# Shaping a nanobody against a MerR family regulator

The target is a MerR family transcriptional regulator from Polaribacter, possibly just one domain of it, and the binder is a 124-residue nanobody. Every structure and effect on binding described here is computed by a predictive model rather than measured.

Target sequence: MEYNIIASPLANSTYLQNIDYLEMHWSEKEVINFITKVSDIIIILKLSPETFKKWEKDKTIHKVEVLKQITLYYQIATKDVELLLFFNNLQDPNKLNEFLQ

Starting nanobody: QVQLQESGGGLVQAGGSLRLSCAASGRTFILLVMGWFRQAPGKEREFVAAVDLRDGSTYYADSVKGRFTISRDNAKNTVFLQMNSLKPEDTAVYYCAGDRLAIRIRSPDAYNYWGKGTQVTVSS

Predicted complex (target, then binder):
């Protein structure tokens, strides 16, 4: 079975925010690395979304490290995988709980 | 921020050809897919063609397969739609679109960036 991948508005905005962060503080090469790793993860999620570990605070949410400083949170539904948030770990960790509640 | 600009639309007789161009500007390195959609009056926007900017894979709607060809320049900032053997039913506003996640290439709601559109009119 192949899952449909859906990106929430927050996932879309945080994806772009992390690209901005990487471009400003790192390099275009690191931006391309991030984009490539996200693309590779999406391929896995389409076929095997249970591959990555569950978030300890809510076991219905899975998480996967994209870069050491950026983690993707997502949920699995019947035919869909919903991307919830690309969280930059260098930001206030309390914001993660507020975003995902 | 990415901006998309279409050009090359116009009036053409049935059986004729047109070549549409879409130039991407701004932060173009975030785009993974560029594609074309079209919308005729009173109809929903429909998929025409797309190209994956990483590996060059191309995708076509069944209604245009064999008649239309999508291609891109070496810099991957411009995509082209060569439209041959045009029919009156190809009449529409053609929109360039860009997608940064490559989730659902054929679905218009998956695309984050859109041009303003260019009119293509095919006369009998």
């Amino acid at each position: 079975m192949e899952y449909n991948i859906i990106a929430s508005p927050l996932a879309n905005s945080t994806y772009l925010q992390n690209i901005d962060y990487l471009e400003m503080h790192w390099s275009e090469k690191e931006v391309i690395n991030f984009i490539t790793k996200v693309s590779d993860i999406i391929i896995i999620l389409k076929l095997s979304p249970e591959t990555f570990k569950k978030w300890e605070k809510d076991k219905t949410i899975h998480k996967v490290e994209v870069l050491k400083q950026i983690t993707l949170y997502y949920q699995i539904a019947t035919k869909d995988v919903e991307l919830l948030l690309f969280f930059n770990n260098l930001q206030d960790p309390n914001k993660l709980n507020e975003f995902l509640q | 921020q990415v901006q998309l600009q279409e050009s090359g639309g116009g009036l053409v007789q049935a059986g004729g050809s047109l070549r549409l161009s879409c130039a991407a500007s701004g932060r173009t390195f975030i785009l993974l897919v560029m594609g074309w959609f079209r919308q005729a009056p009173g109809k929903e926007r429909e998929f025409v063609a797309a190209v994956d900017l990483r590996d060059g894979s191309t995708y076509y709607a069944d209604s245009v397969k064999g008649r239309f060809t999508i291609s891109r320049d070496n810099a991957k900032n411009t995509v082209f739609l060569q439209m041959n053997s045009l029919k009156p039913e190809d009449t529409a506003v053609y929109y360039c679109a860009g997608d940064r996640l490559a989730i659902r290439i054929r679905s218009p709601d998956a695309y984050n960036y859109w041009g303003k559109g260019t009119q293509v009119t095919v006369s009998s």

Residues are numbered sequentially along each chain, not by an antibody scheme.

The starting design uses all three binding loops. In CDR1, Arg27 forms salt bridges with the target's Asp20 and Glu23, while Phe29, Ile30 and Leu32 cover a hydrophobic helical patch at target Val31 and Ile35. In CDR2, Arg54 hydrogen-bonds to target Ser39. In CDR3, Arg100 and Leu101 gather around target Tyr15, and Ile103 lies where a target strand meets a helix.

## Contacts across the three loops

Problem: The first step changes the binder's arginine 27 to asparagine, arginine 54 to asparagine and tyrosine 113 to methionine. The arginines make the polar contacts just described, and Tyr113 in CDR3 grazes target Leu16. What happens?

Solution: The variant is predicted to bind more weakly, and the model finds no reliable placement for it. Losing the salt bridges is a plausible cause, but the three mutations cannot be separated.

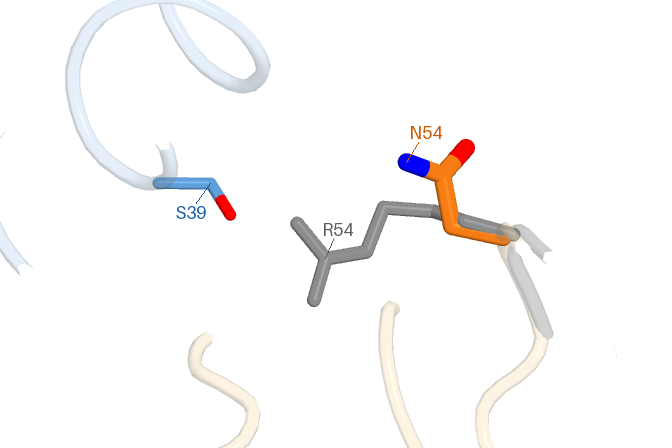
Arginine 54 to asparagine near target Ser39, with the variant overlaid on the earlier pose, the old side chain gray, the new one orange and the target's residues blue. Dashes in these pictures mark polar contacts in a single prediction; only those that persist from model to model count as bonds in the text.

Problem: Phenylalanine 29 to proline, leucine 101 to aspartate and isoleucine 103 to leucine come together. Phe29 rests on target Val31, Leu101 on target Tyr15, and Ile103 on target Ile5, Ala7 and Ile42. How does binding respond?

Solution: Predicted affinity decreases, with no dependable pose. Proline may distort CDR1, and aspartate brings charge to a nonpolar contact, though neither is tested alone.

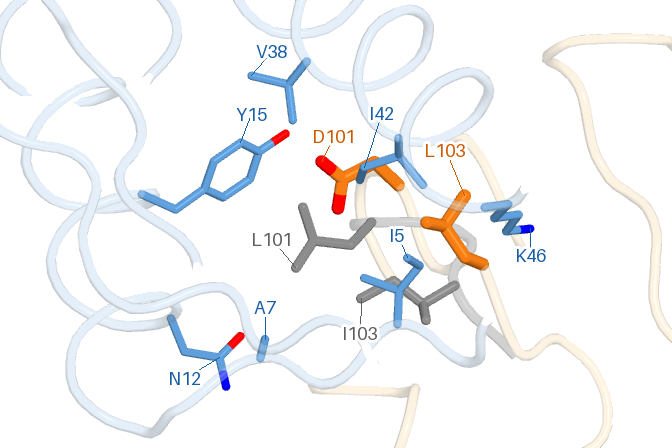
Isoleucine 103 to leucine and leucine 101 to aspartate, overlaid on the earlier pose near target Ile5, Tyr15 and Ile42.

Problem: Consider arginine 54 to asparagine, arginine 100 to valine and isoleucine 103 to tyrosine. Besides the contacts of Arg54 and Ile103, this involves Arg100, which hydrogen-bonds to target Asn12 and Tyr15 and leans on Tyr15 and Leu16. What is the net effect?

Solution: Predicted binding is about the same, so the starting design stays. Asn54 makes no lasting contact, Val100 keeps only its packing and backbone hydrogen bond with target Tyr15, and Tyr103 rests on target Ile5. The lost contacts seem dispensable here, unless the mutations offset one another.

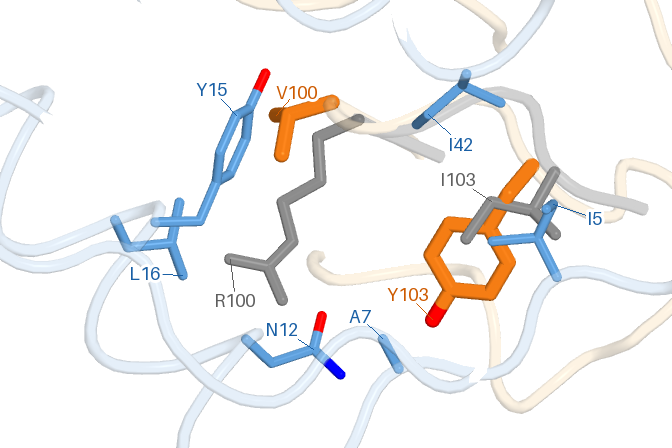
Isoleucine 103 to tyrosine and arginine 100 to valine, with target Ile5, Asn12, Tyr15 and Ile42.

Problem: The binder's Leu32 sits against target Ile35. What does leucine 32 to tyrosine do?

Solution: It is predicted to diminish binding, and the variant's position becomes uncertain. A rigid ring with a polar tip may fit this spot less well than leucine.

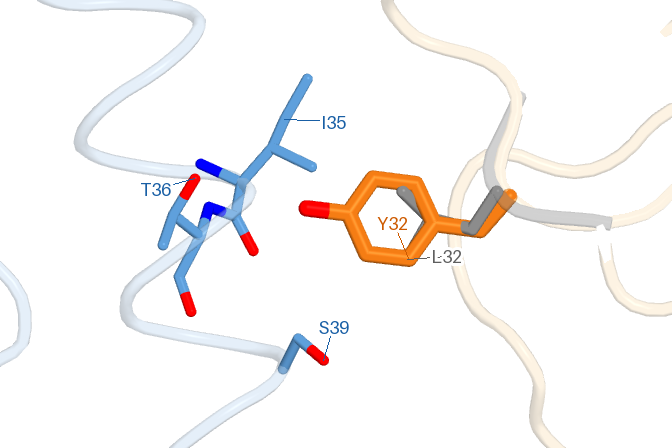
Leucine 32 to tyrosine beside target Ile35, Thr36 and Ser39.

## CDR3 between strand and helices

Problem: Isoleucine 103 to glycine removes the side chain that contacts target Ile5, Ala7 and Ile42. What follows?

Solution: Predicted affinity increases, and this becomes the best design so far. Gly103 only brushes target Ile5, Ile42 and Lys46, but its neighbours gain contacts. The backbone of Ala102 hydrogen-bonds to target Lys46, while Arg104 lies against target Asn4 and hydrogen-bonds to the backbone of Ile5. Removing isoleucine probably lets the loop settle differently against the strand.

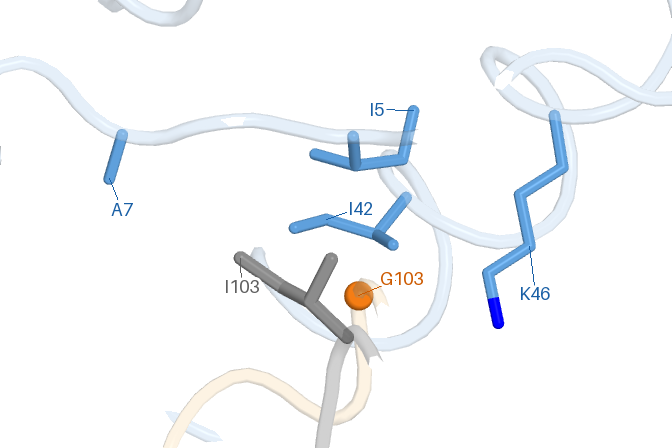
Isoleucine 103 to glycine, with target Ile5, Ala7, Ile42 and Lys46.

Problem: In this design Arg100 hydrogen-bonds to target Asn12 and Tyr15 and packs against Tyr15 and Leu16. How does arginine 100 to leucine fare?

Solution: Predicted affinity hardly moves, and the mutation is not kept. Leu100 preserves the packing without the hydrogen bonds, and Arg104 loses its bond to the target's backbone. Nonpolar contact appears sufficient at position 100 in this setting.

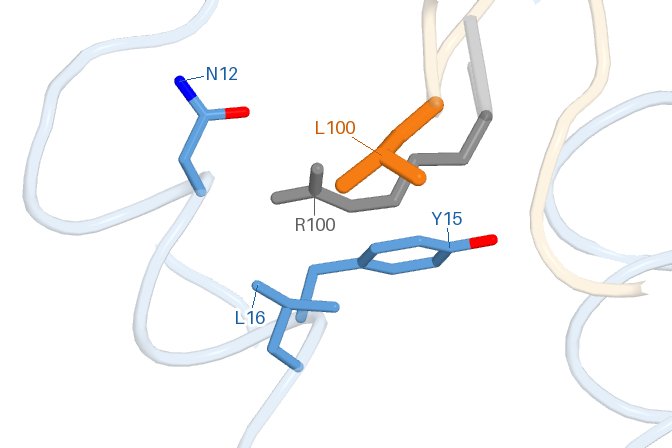
Arginine 100 to leucine, with target Asn12, Tyr15 and Leu16.

Problem: Arg104 stretches along target Asn4, Ile5 and Ile6, hydrogen-bonding to the backbone of Ile5. What comes of arginine 104 to lysine?

Solution: The change is expected to reduce affinity, and no clear binding arrangement emerges. Lysine keeps the charge but lacks arginine's flat, hydrogen-bonding guanidinium group, so charge alone seems insufficient.

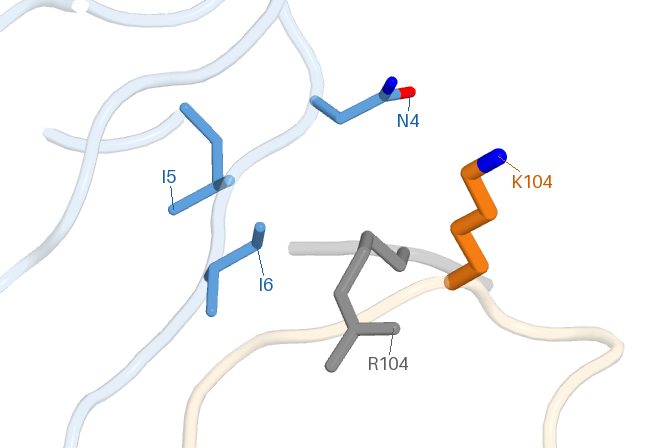
Arginine 104 to lysine along target Asn4, Ile5 and Ile6.

Problem: The binder's Tyr113 makes only glancing contact with target Leu16. What is the effect of tyrosine 113 to phenylalanine, which removes a hydroxyl group?

Solution: It is predicted to weaken binding, and the model cannot place the variant with assurance. So faint a contact does not explain the result.

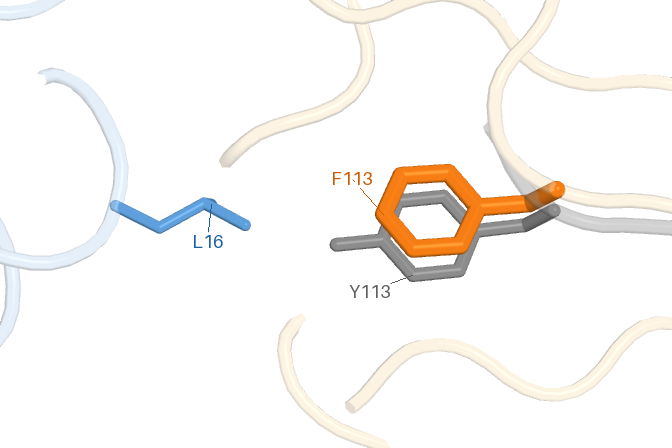
Tyrosine 113 to phenylalanine near target Leu16.

Problem: Arginine 104 to leucine puts a nonpolar side chain where arginine meets target Asn4, Ile5 and Ile6. How does it compare?

Solution: This variant is predicted to bind more weakly and has no settled pose. Together with lysine, it suggests that the strand favors arginine's combination of reach, flat shape and hydrogen bonding.

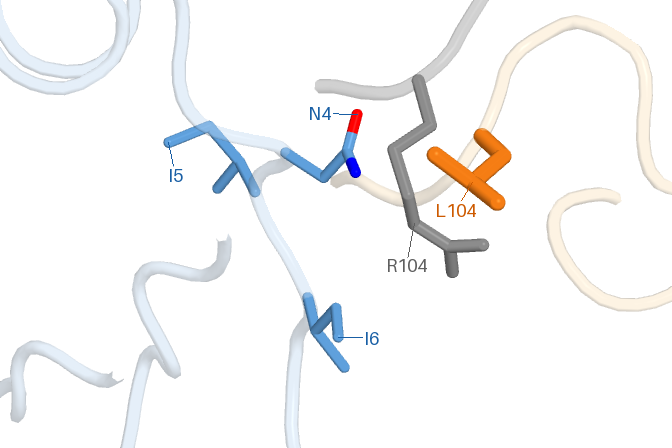
Arginine 104 to leucine along target Asn4, Ile5 and Ile6.

## CDR1 and the helical face

Problem: The binder's Ile30 packs against target Ile35. What does isoleucine 30 to leucine, a change of branching only, bring about?

Solution: It is predicted to boost binding and joins Gly103 in the best design so far. Leu30 contacts target Leu16 instead. Branching farther from the backbone may help it reach the helix that CDR3 also grips.

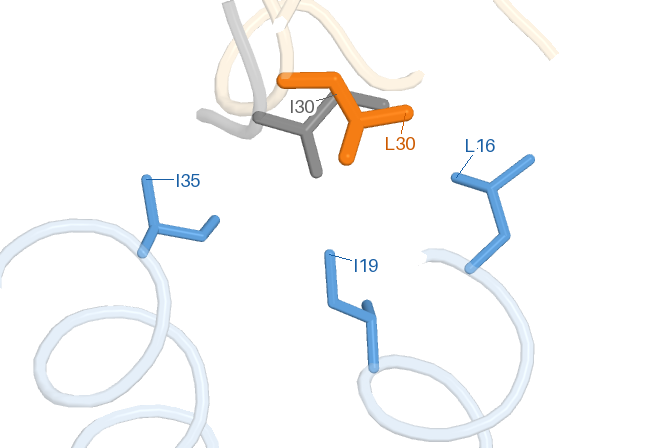
Isoleucine 30 to leucine among target Leu16, Ile19 and Ile35.

Problem: This step combines phenylalanine 29 to leucine, leucine 32 to methionine and arginine 100 to tyrosine. Phe29 now covers target Val31 and Ile35, Leu32 skims target Ile35 and Ser39, and Arg100 bonds to target Asn12 while resting on Tyr15 and Leu16. What is the result?

Solution: Predicted affinity decreases sharply. Leu29 shifts to target Ile32, Met32 meets target Ile35, and Tyr100 engages target Asn12 and Tyr15. Elsewhere, Leu101 leaves target Tyr15 for Leu83, and Arg104 loses its bond to the strand. Despite added packing by Leu30 and Arg54, the binder seems to sit less favorably, and no single mutation can be blamed.

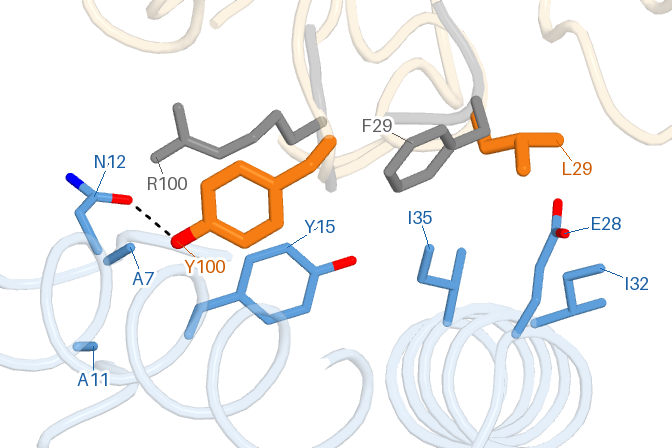
Arginine 100 to tyrosine and phenylalanine 29 to leucine, with target Asn12, Tyr15, Ile32 and Ile35.

## Position 100 and the surrounding interface

Problem: With Leu30 in place, Arg100 hydrogen-bonds to target Asn12 and contacts Tyr15 and Leu16. What does arginine 100 to leucine do in this background?

Solution: It is expected to reduce affinity greatly. Leu100 keeps the packing but loses the bond to target Asn12. Arg104 trades its side-chain bond to target Ile5 for one between backbones, while Leu30 and Arg54 gain packing on target Ile19 and Ser39, respectively. Similar losses were tolerated earlier, so contacts alone do not explain the drop. What position 100 needs apparently depends on the rest of the binder.

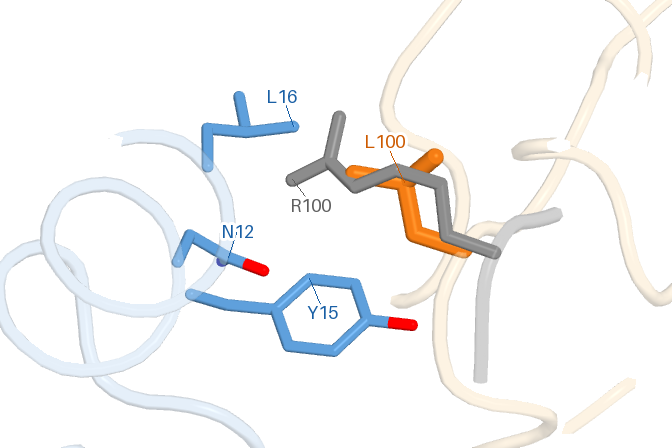
Arginine 100 to leucine beside target Asn12, Tyr15 and Leu16.

Problem: Now take arginine 100 to tyrosine, alanine 102 to glycine and glycine 103 to valine. Arg100 contacts target Asn12, Tyr15 and Leu16, the backbone of Ala102 bonds to target Lys46, and Gly103 lightly touches target Asn4, Ile5 and Lys46. How does the reshaped loop do?

Solution: It is predicted to bind more tightly, and all three mutations are carried forward. Tyr100 hydrogen-bonds to target Asn12 and packs against Asn12, Tyr15 and Leu16. Gly102 only grazes target Lys46, while Val103 nestles against target Ile5 and Ile42. Glycine's flexibility may move along by one position and let valine fit, but the credit belongs to the set.

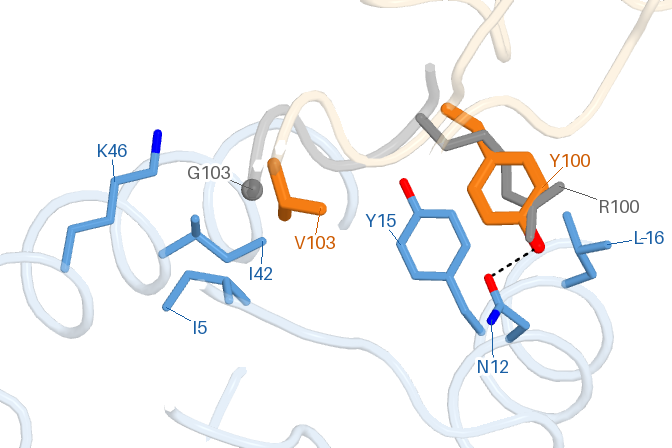
Arginine 100 to tyrosine and glycine 103 to valine, with target Ile5, Asn12, Tyr15, Leu16 and Ile42.

Problem: Tyr100 bonds to target Asn12 and lies across Asn12, Tyr15 and Leu16. What happens with tyrosine 100 to leucine?

Solution: The mutation is predicted to weaken binding substantially. Leu100 retains target Tyr15 and Leu16 but lets go of Asn12. Leu30 also loses target Leu16, and Arg104 loses its bond to the strand. In designs carrying Leu30, a side chain that both packs and hydrogen-bonds here may help keep the loops aligned.

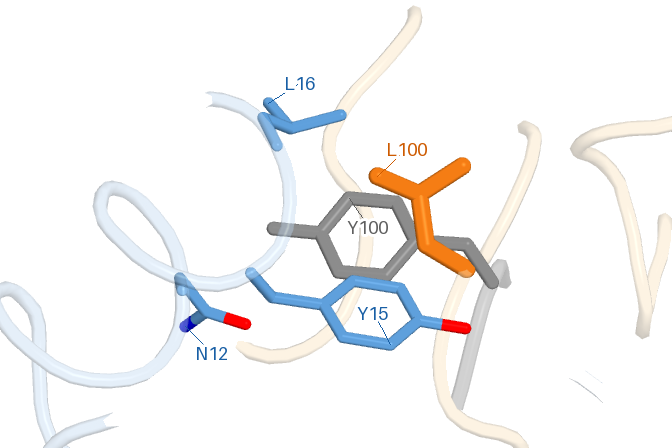
Tyrosine 100 to leucine, with target Asn12, Tyr15 and Leu16.

Problem: Phenylalanine 29 to serine, tyrosine 100 to lysine and valine 103 to isoleucine arrive together. Phe29 covers target Val31 and Ile35, Tyr100 spans target Asn12, Tyr15 and Leu16, and Val103 meets target Ile5 and Ile42. Where does that leave binding?

Solution: Predicted affinity decreases steeply, and no trustworthy pose remains. Losing both aromatic rings probably removes much packing, though isoleucine could also contribute.

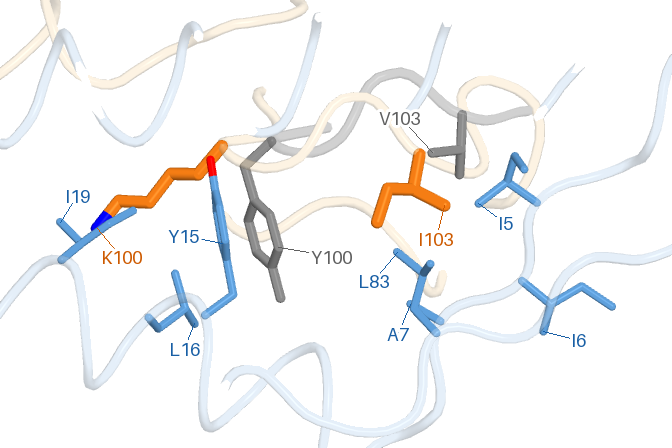
Tyrosine 100 to lysine and valine 103 to isoleucine, with target Ile5, Ala7, Tyr15 and Leu16.

Problem: What about phenylalanine 29 to asparagine, valine 103 to alanine and asparagine 112 to phenylalanine? Phe29 rests on target Val31 and Ile35, Val103 on target Ile5 and Ile42, and Asn112 in CDR3 just reaches target Asn12.

Solution: The set is predicted to diminish binding greatly, leaving the variant's placement unresolved. Thinning two hydrophobic contacts is a likely cause, although the effect of Phe112 is not isolated.

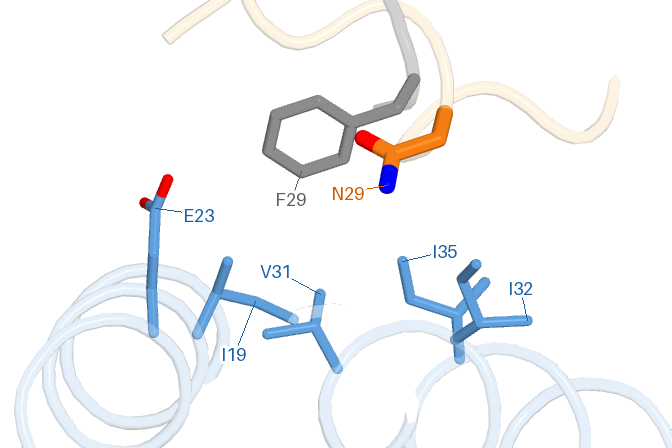
Phenylalanine 29 to asparagine near target Val31, Ile32 and Ile35.

## The assembled interface

The best design overall differs from the start by isoleucine 30 to leucine, arginine 100 to tyrosine, alanine 102 to glycine and isoleucine 103 to valine. It is predicted to bind far more tightly than the starting nanobody, though the modelled interface is only moderately certain.

Final nanobody: QVQLQESGGGLVQAGGSLRLSCAASGRTFLLLVMGWFRQAPGKEREFVAAVDLRDGSTYYADSVKGRFTISRDNAKNTVFLQMNSLKPEDTAVYYCAGDYLGVRIRSPDAYNYWGKGTQVTVSS

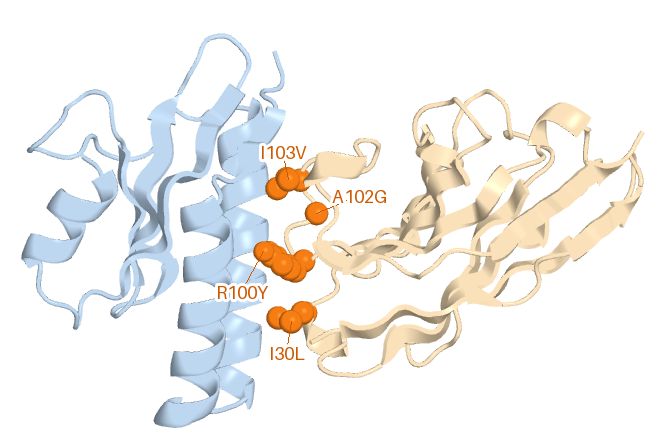
The final complex, with the target pale blue, the binder pale orange and the side chains that differ from the start as orange spheres.

## What this target wants

The predictions favor hydrophobic coverage of the target's helices. The binder's Phe29 covers target Val31 and Ile35, Leu30 meets target Leu16 and Ile19, and Leu101 rests on target Tyr15. At binder position 100, they favor a large side chain that packs on target Tyr15 and Leu16 while hydrogen-bonding to Asn12, as tyrosine does in the final loop.

Along the target's strand, the predictions favor arginine at binder position 104, bonded to the backbone of target Ile5. Just before it, they favor a compact pair containing glycine, with Gly102 and Val103 in the best design. Arg27 and Arg54 supply polar contacts to target Asp20, Glu23 and Ser39, but neither is tested alone, and Arg54 may be dispensable.

The predictions argue against tyrosine at binder position 32, lysine or leucine at 104, phenylalanine at 113, and leucine at 100 once Leu30 is present. Every variant that replaces Phe29 also loses predicted affinity, though always alongside other mutations, so keeping that ring is the cautious choice.